User: Here is the target, a translational machinery protein from Actinomycetota: MTHAHAVIWLDHRSARVVSFSLEASDTVEIESARDDQRLHRKSGIPGSGHAEDDRHLFEQVVAALDDVPAILIAGPGTAKKAFVQHLEAKHPDIARRVVGVETLDHPTHGELLAFGRTFFKRVDRLGLAPG

And here is the starting design, an 81-residue minibinder: SSYEYFLQMMKNLLKAIEKEFPDEKGVKDFLEKVRKDVKKDPEGWMKFLVKGLAEAPEEEDDEEFLKKMLKKLKEFLKSKQ

In silico complex, binder last:
């Protein structure tokens, strides 16, 4: 099934990639690869291991993205901006497709899907998307 | 370049507003001011666009939406003065 849009919600520990069309959606849930808390706490230095862990999480999100033309990014804190910066540095073709970045504090699946559908419903009706 | 699709979406929105209100005095000159400011502050205008689209009632038709957006464009640009 081919979807026209995606909304990505993430924090520094997890991401939810929701691909959708008018009638269908698919979701990929991703957790940080930090399975061993001893390795994380072993560094002990604030921020020293987080950038590498963030990049790993962000690449898992990239791998989960379908070839959709437009993407919304959401999250409760700083991870959403860090993810955009990562895309700009490493995946500029994906960064071009980001059309919004919004603060959402731990939405349910239904709330996240509704946010994406509401945003894109008007975009699609008015033909605002590129091309 | 970053934000390319967003910038094109904003361009298309401004064209839709101009097309919907061809008799509005000064709208063409006003929308050009908006277009220039979008290039200066793309992050601020992304927040504006997301808020406007996400808050629009589902039942609102396209003409009502575009009329409301024009009013909001004027308010937002004035607030940045």
């Amino acid at each position: 099934m081919t979807h026209a849009h995606a909304v990505i919600w993430l924090d520094h520990r997890s991401a939810r990639v929701v691909s959708f069309s008018l009638e269908a959606s698919d979701t990929v849930e991703i957790e940080s690869a930090r399975d061993d808390q001893r390795l994380h706490r072993k560094s002990g230095i604030p921020g020293s291991g987080h950038a590498e862990d963030d990049r790993h999480l962000f690449e898992q999100v990239v791998a989960a993205l379908d070839d959709v033309p437009a993407i919304l990014i959401a999250g409760p804190g700083t991870a959403k901006k860090a993810f955009v910066q990562h895309l700009e540095a490493k995946h500029p073709d994906i960064a071009r497709r980001v059309v919004g970045v919004e603060t959402l504090d731990h939405p349910t699946h239904g709330e996240l899907l509704a946010f994406g559908r509401t945003f894109f419903k008007r975009v699609d009706r008015l033909g605002l998307a590129p091309g | 370049s970053s934000y390319e699709y967003f910038l094109q979406m904003m361009k298309n929105l401004l064209k839709a507003i101009e097309k919907e209100f061809p008799d509005e005095k000064g709208v063409k000159d006003f929308l050009e001011k908006v277009r220039k400011d979008v290039k200066k502050d793309p992050e601020g205008w992304m927040k504006f666009l997301v808020k406007g689209l996400a808050e629009a009632p589902e039942e609102e038709d396209d003409e009502e939406f575009l009329k409301k957006m024009l009013k909001k464009l004027k308010e937002f640009l004035k607030s940045k003065q």

Where do they meet?

Reply: The binder's first and third helices cover a hydrophobic surface around target Val99, Phe115, Phe119, Val123 and Leu128. An acidic binder loop and the fourth helix meet target Arg122, Arg125 and Leu126, while the binder's N-terminus lies near target Glu88 and Arg96. Every effect described rests on a computer's assessment of a predicted complex, so neither structures nor outcomes are measured. Each step makes substitutions in the incumbent, the best binder so far, and is compared with it.

User: Binder Ser2 hydrogen-bonds to target Glu88, Gln8 rests on target Pro130, and Met9 on target Val99, Phe119 and Val123. Tighter or looser binding after Ser2Lys, Gln8Tyr and Met9Tyr?

Reply: Much tighter, as predicted, and all three carry forward. Lys2 forms a salt bridge with target Glu88, and Tyr8 stays on target Pro130. Tyr9 keeps methionine's partners and adds target Leu128 and Ala129. Its ring plausibly fills this hydrophobic patch better, though the credit cannot be divided.

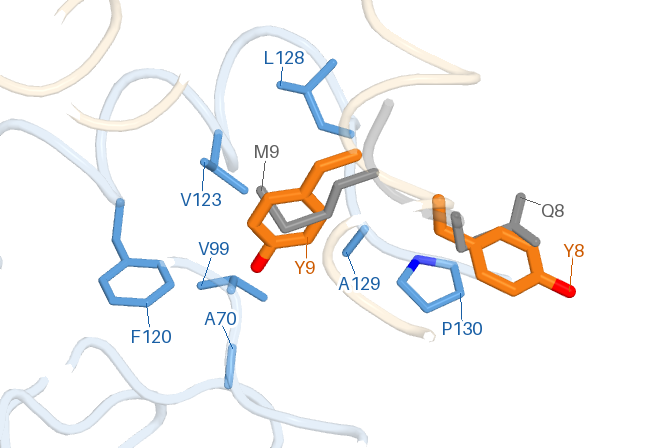
Met9Tyr and Gln8Tyr near target Val99, Leu128 and Pro130, with old side chains gray, new ones orange and target residues blue. These views use one predicted model apiece and draw its polar contacts as dashes; the discussion ignores those that don't recur across predictions.

User: Binder Tyr9 now spans that patch, while Glu43 only grazes target Lys81. Do Tyr9Leu and Glu43Gln weaken or strengthen the grip?

Reply: They greatly weaken the predicted grip, leaving no reliable binding arrangement, so the incumbent stays. Leucine is hydrophobic but may lack the reach of tyrosine or methionine.

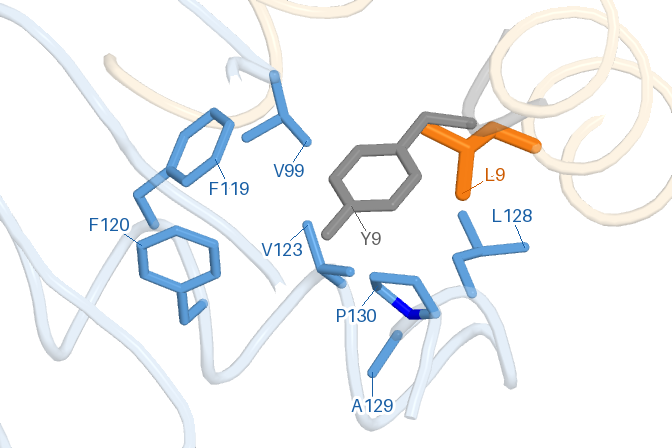
Tyr9Leu among target Val99, Phe119, Val123 and Leu128.

User: Binder Tyr3 brushes the target around Val84, Met46 lies on target Val99 and Gly100, and Asp62 pairs with target Arg122 and Arg125. Could Tyr3Ile, Met46Leu and Asp62Leu give a tighter hold?

Reply: No, a far looser modelled hold, with no dependable placement. Leucine cannot replace aspartate's salt bridges, which is one possible cause. None is kept.

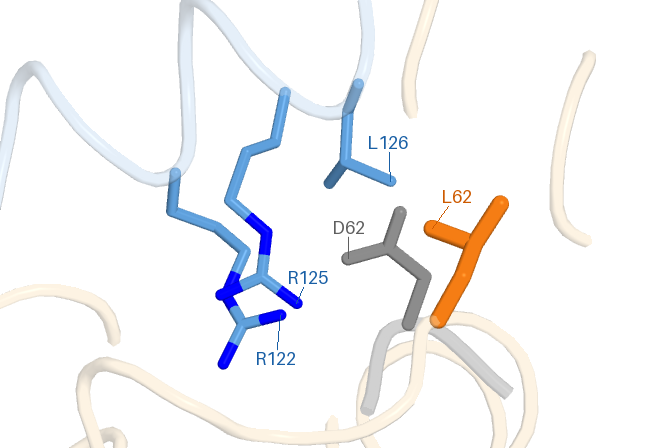
Asp62Leu, laid over the earlier pose, beside target Arg122, Arg125 and Leu126.

User: Binder Lys2 pairs with target Glu88, Glu4 with target Arg96, and Glu60's backbone bonds to target Arg122 and Arg125. Any binding penalty from Lys2Tyr, Glu4Asp and Glu60Gln?

Reply: Yes, a large predicted penalty, and the binder's position becomes uncertain. Removing two charges and shortening another side chain may upset the pairing with the target's charged rim. The incumbent stands.

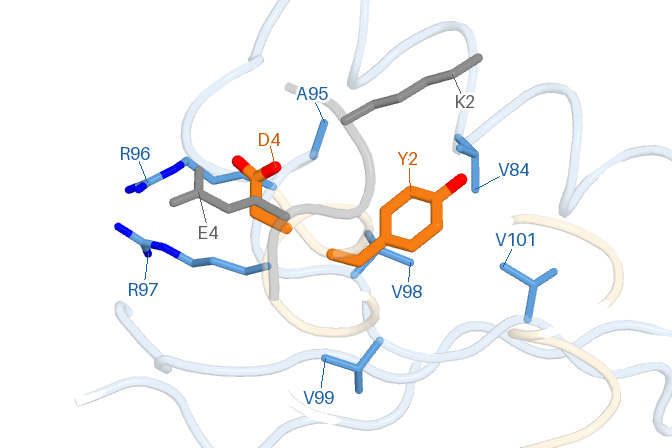
Lys2Tyr and Glu4Asp, laid over the earlier pose, near target Val84, Arg96 and Arg97.

User: Binder Lys47 has no consistent partner, and Ala54 touches target Phe115. Tighter or looser after Lys47Ser and Ala54Thr?

Reply: Tighter in the prediction, so both join the incumbent. Ser47 hydrogen-bonds to target Glu102, and Thr54 reaches target Phe119 as well as Phe115. Binder Leu49 also settles on target Phe119, although binder Glu58 leaves target Lys121. The new bond and threonine's extra bulk could both help.

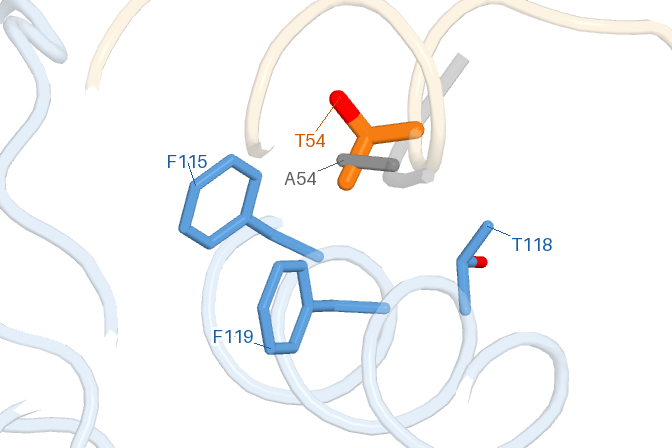
Ala54Thr beside target Phe115, Thr118 and Phe119.

User: Binder Glu4 pairs with target Arg96, Tyr8 covers target Ala129 and Pro130, and Leu49 meets target Phe119. Do Glu4Ala, Tyr8Trp and Leu49Val weaken or strengthen the grip?

Reply: They weaken the computed grip and are dropped. Ala4 has a backbone hydrogen bond to target Arg96 but no salt bridge, Trp8 retains only target Pro130, and the shorter Val49 loses steady contact. Thinner packing probably contributes.

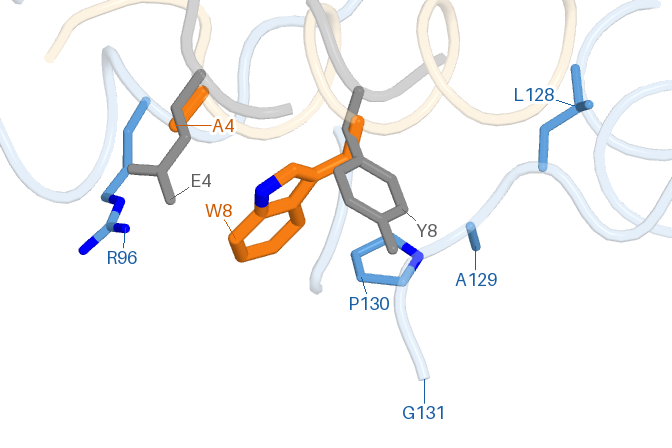
Tyr8Trp and Glu4Ala near target Arg96, Ala129 and Pro130.

User: Binder Leu49 and Leu53 both lean on target Phe119, and Leu53 also on target Arg122. Could Leu49Arg and Leu53Phe tighten the hold?

Reply: No, the expected hold is much looser, with no trustworthy complex. Arginine brings charge to a hydrophobic surface, and phenylalanine may fit poorly where leucine sits. Neither carries forward.

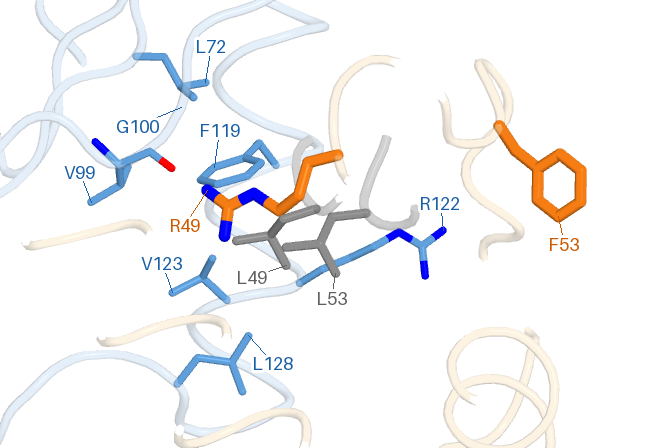
Leu53Phe and Leu49Arg, laid over the earlier pose, near target Val99, Phe119 and Arg122.

User: Binder Asn12 bonds to target Leu128's backbone, Val50 touches target Gly100, Glu102, Phe115 and Phe119, and Glu58's backbone bonds to target Arg125. Any penalty from Asn12Arg, Val50Ile and Glu58Ser?

Reply: Yes, a predicted penalty, so the incumbent remains. Arg12 bonds to target Gly127's backbone instead, Ser58 keeps the backbone bond, and Ile50 adds target Leu72. However, binder Ser47 and Lys51 both lose target Glu102. The larger isoleucine may nudge their helix away.

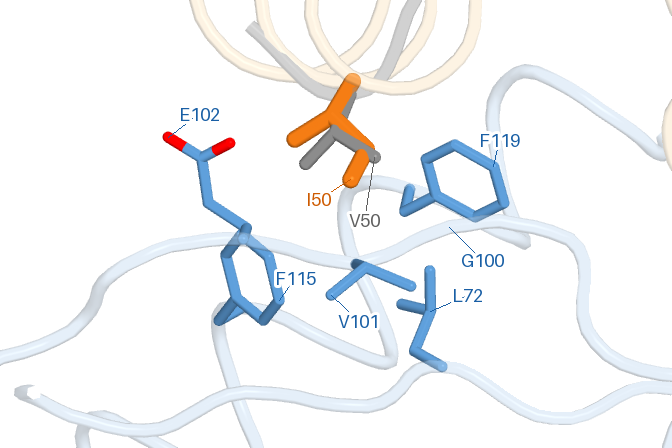
Val50Ile among target Leu72, Glu102, Phe115 and Phe119.

User: Binder Tyr9 sits among target Val99, Phe119, Val123 and Leu128, and Glu58 still bonds to target Arg125. Tighter or looser after Tyr9Arg and Glu58Asp?

Reply: Far looser by prediction, and no clear binding mode emerges. Burying arginine's charge among hydrophobic residues is the likelier problem, though it is not isolated. Both are discarded.

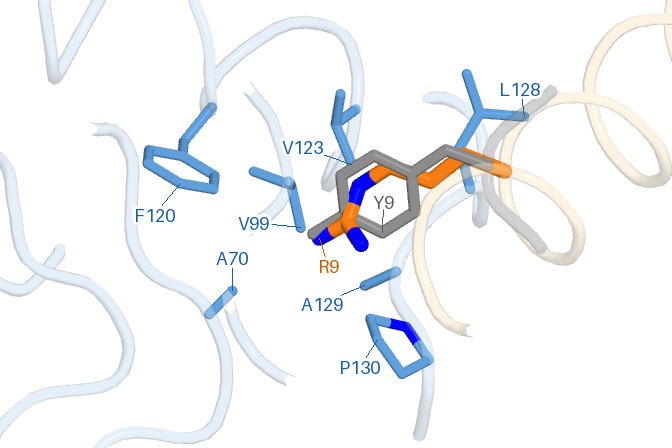
Tyr9Arg among target Val99, Phe120, Val123 and Leu128.

User: Binder Tyr5 lies against target Pro69, Arg96, Arg97 and Pro130. Pro57's backbone bonds to target Arg122, and Asp62 pairs with target Arg125. Do Tyr5Thr, Pro57Met and Asp62Ser weaken or strengthen the grip?

Reply: They sharply weaken the modelled grip, and the binder has no settled position. Packing surface, loop rigidity and a negative charge disappear together, and any could matter. The incumbent holds.

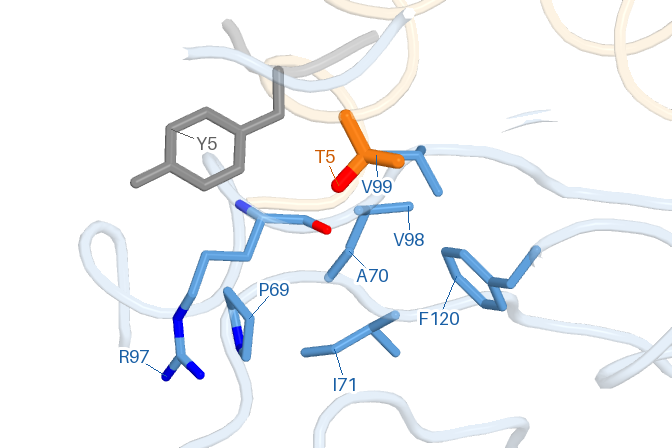
Tyr5Thr, laid over the earlier pose, near target Pro69, Ala70 and Arg97.

User: Take binder Leu49 and Leu53, both on target Phe119. Could Leu49Ile and Leu53Gly give a tighter hold?

Reply: No, a much looser predicted hold, without a credible arrangement. Glycine removes the side chain between target Phe119 and Arg122 and tends to destabilize helices, making it the stronger suspect. Neither is retained.

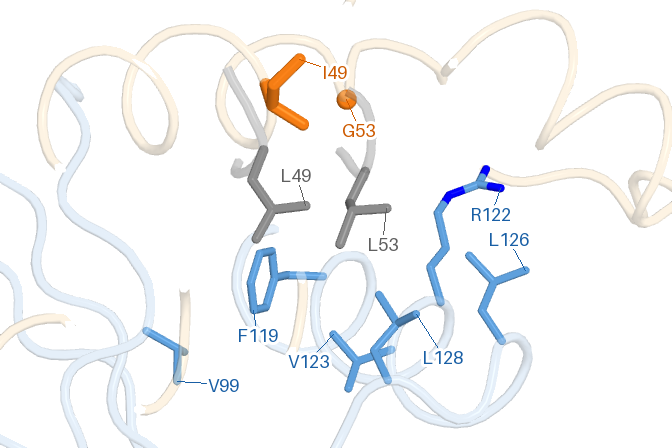
Leu53Gly and Leu49Ile, laid over the earlier pose, near target Phe119, Arg122 and Val123.

User: Binder Glu4 pairs with target Arg96, while Tyr5 bonds to that residue's backbone and touches target Pro69, Arg97 and Pro130. Any penalty from Glu4Pro and Tyr5Leu?

Reply: None; it's a predicted bonus, and both enter the incumbent. Pro4 rests on target Arg96, while Leu5 meets target Ala70, Arg97, Val99 and Pro130. Binder Tyr8 gains target Leu128, although binder Met46 and Val50 lose some packing. Proline suits a helix start, and leucine's hydrophobic fit may outweigh the lost polar bonds.

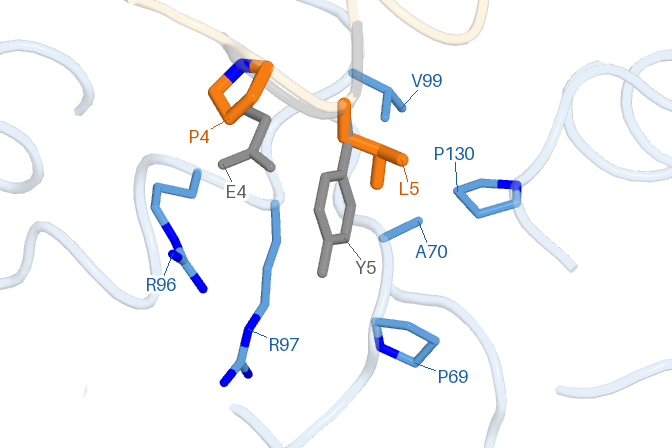
Tyr5Leu and Glu4Pro near target Ala70, Arg96, Val99 and Pro130.

User: Binder Phe6 touches target Val99, Lys51 pairs with target Glu102, and Glu58's backbone bonds to target Arg125. Tighter or looser after Phe6Glu, Lys51Asn and Glu58Arg?

Reply: Much looser in the computation, so none stays. Glu6 puts charge against target Val99, Asn51 loses the salt bridge, and Arg58 merely skims target Arg122. Binder Leu49 also leaves target Phe119. Poorly matched charges probably outweigh a new salt bridge from binder Glu43 to target Lys81.

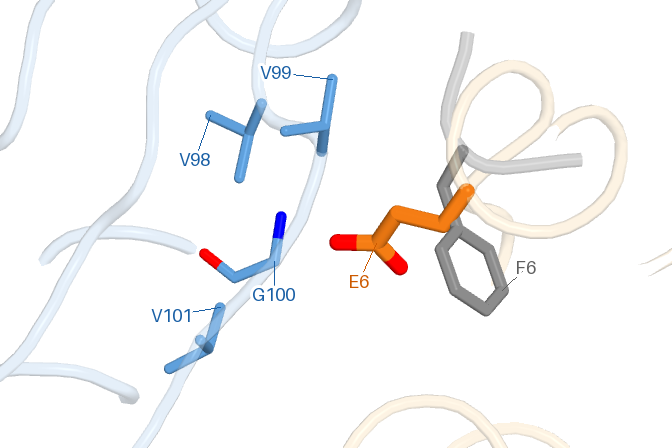
Phe6Glu beside target Val98, Val99 and Gly100.

User: Binder Leu5 contacts target Ala70, Arg97, Val99 and Pro130, Leu49 contacts target Phe119, and Asp61 grazes target Arg125. Do Leu5Val, Leu49Ile and Asp61His weaken or strengthen the grip?

Reply: Neither, the predicted grip is essentially unchanged, and the incumbent stays. Val5 keeps target Arg97 and Val99, Ile49 keeps target Phe119, and His61 remains peripheral. Similar hydrophobic side chains seem to suffice. Tolerance of Ile49 here also points toward Leu53Gly in the earlier loss.

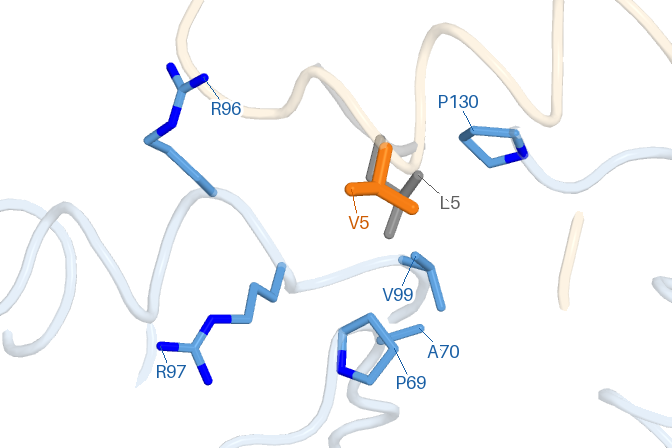
Leu5Val near target Ala70, Arg97, Val99 and Pro130.

User: Binder Leu5 keeps those partners, and Leu53 lies on target Phe119 and Arg122. Could Leu5Trp and Leu53Arg tighten the hold?

Reply: No, the modelled hold is far looser and its geometry unreliable. Arg53 would face a positive charge on target Arg122. Tryptophan may be too bulky, although tyrosine fits there in earlier designs. Both are set aside.

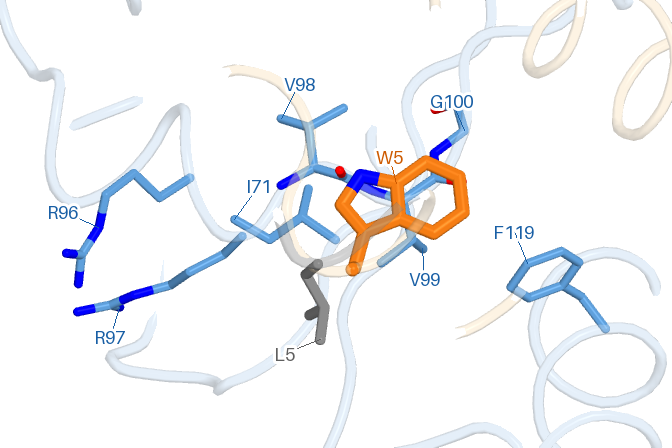
Leu5Trp, laid over the earlier pose, near target Arg96, Arg97 and Val99.

User: Binder Tyr9 fills the patch around target Val123, Met46 touches target Gly100 and Val101, and Leu53 touches target Phe119 and Arg122. Any penalty from Tyr9His, Met46Glu and Leu53Ser?

Reply: Yes, a heavy predicted penalty, with no convincing docked position. All three make central packing residues more polar, which likely suits this oily surface badly. The incumbent is unchanged.

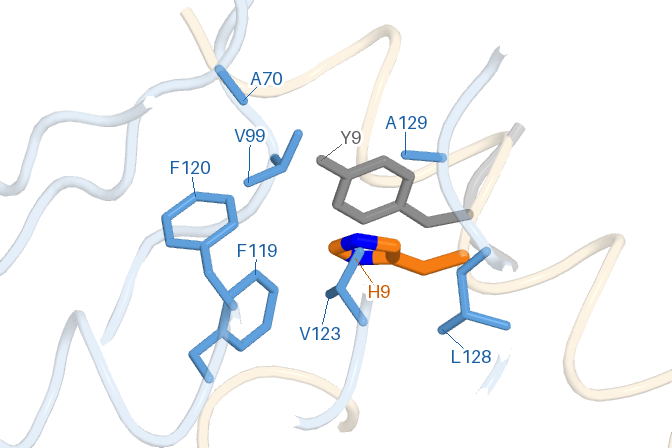
Tyr9His, laid over the earlier pose, among target Val99, Phe119 and Val123.

User: Binder Leu5 sits by target Ala70, Arg97, Val99 and Pro130, and Pro57's backbone bonds to target Arg122. Tighter or looser after Leu5Lys and Pro57Met?

Reply: Much looser, as computed, so neither is adopted. Lys5 retains only target Arg97 and Val99, much as valine does, so its charge near the arginine may matter more than lost packing. Met57 keeps the backbone bond, but binder Ala56 loses its own to target Arg122, perhaps because the loop relaxes.

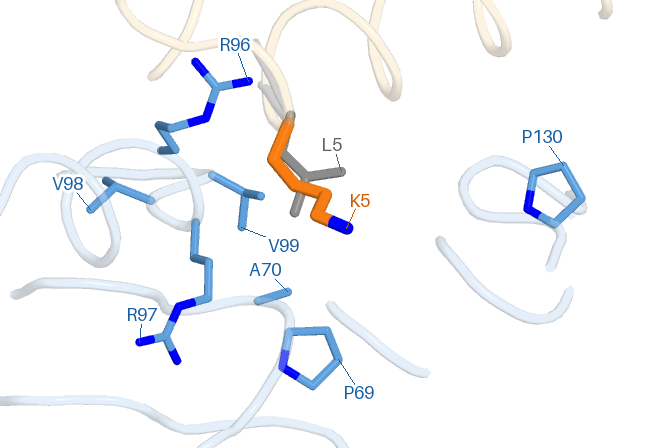
Leu5Lys near target Ala70, Arg96, Arg97 and Val99.

User: Binder Lys2 now only brushes target Glu88, and Ala56's backbone bonds to target Arg122. Do Lys2Arg and Ala56Val weaken or strengthen the grip?

Reply: Neither, the expected grip is about the same, and the incumbent remains. Arg2 forms a salt bridge with target Glu88, while Val56 loses the backbone bond. Gain and loss may cancel, or both may be minor.

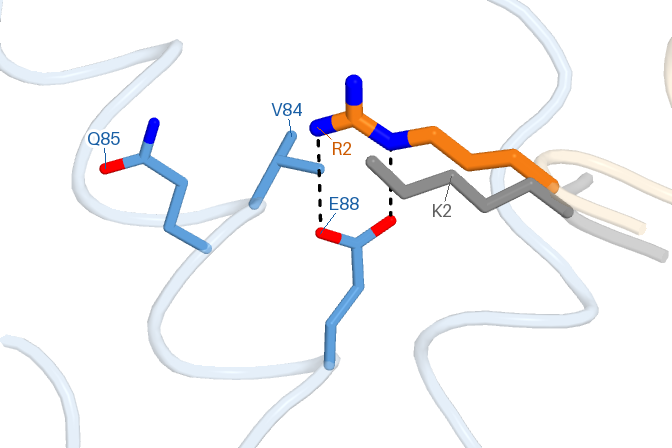
Lys2Arg beside target Val84, Gln85 and Glu88.

User: Which design comes out best overall?

Reply: The one carrying Ser2Lys, Glu4Pro, Tyr5Leu, Gln8Tyr, Met9Tyr, Lys47Ser and Ala54Thr. It is predicted to bind far better than the start, with a confidently modelled interface: SKYPLFLYYMKNLLKAIEKEFPDEKGVKDFLEKVRKDVKKDPEGWMSFLVKGLTEAPEEEDDEEFLKKMLKKLKEFLKSKQ

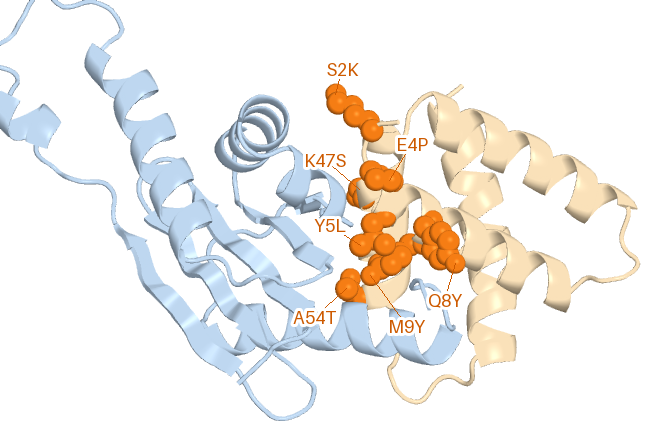
The whole final complex, with the target pale blue, the binder pale orange and side chains that differ from the start as orange spheres.

User: What does this target want from a binder?

Reply: The predictions favor a hydrophobic center, though substitutions come in groups and individual roles remain inferences. They favor binder Tyr9 across target Val99, Phe119, Val123 and Leu128, with Tyr8 on target Pro130. Compact hydrophobic residues suit binder positions 5 and 49, with Pro4 starting the first helix. Binder Phe6 and Met46 cover the target's Val99 to Val101 stretch, while Val50, Leu53 and Thr54 cover its Phe115 and Phe119 surface.

Around that center, they favor matched polar partners: binder Ser47 and Lys51 for target Glu102, Asn12 for target Leu128's backbone, and Asp62 for target Arg125. The binder's Pro57 loop offers backbone bonds to target Arg122 and Arg125.

They disfavor charge at binder positions 5, 6, 9, 46, 49 and 53, and every tested variant replacing Tyr9, Leu53, Pro57 or Asp62 fares much worse. Extra contacts are no guarantee of a predicted gain when they come at the cost of existing ones.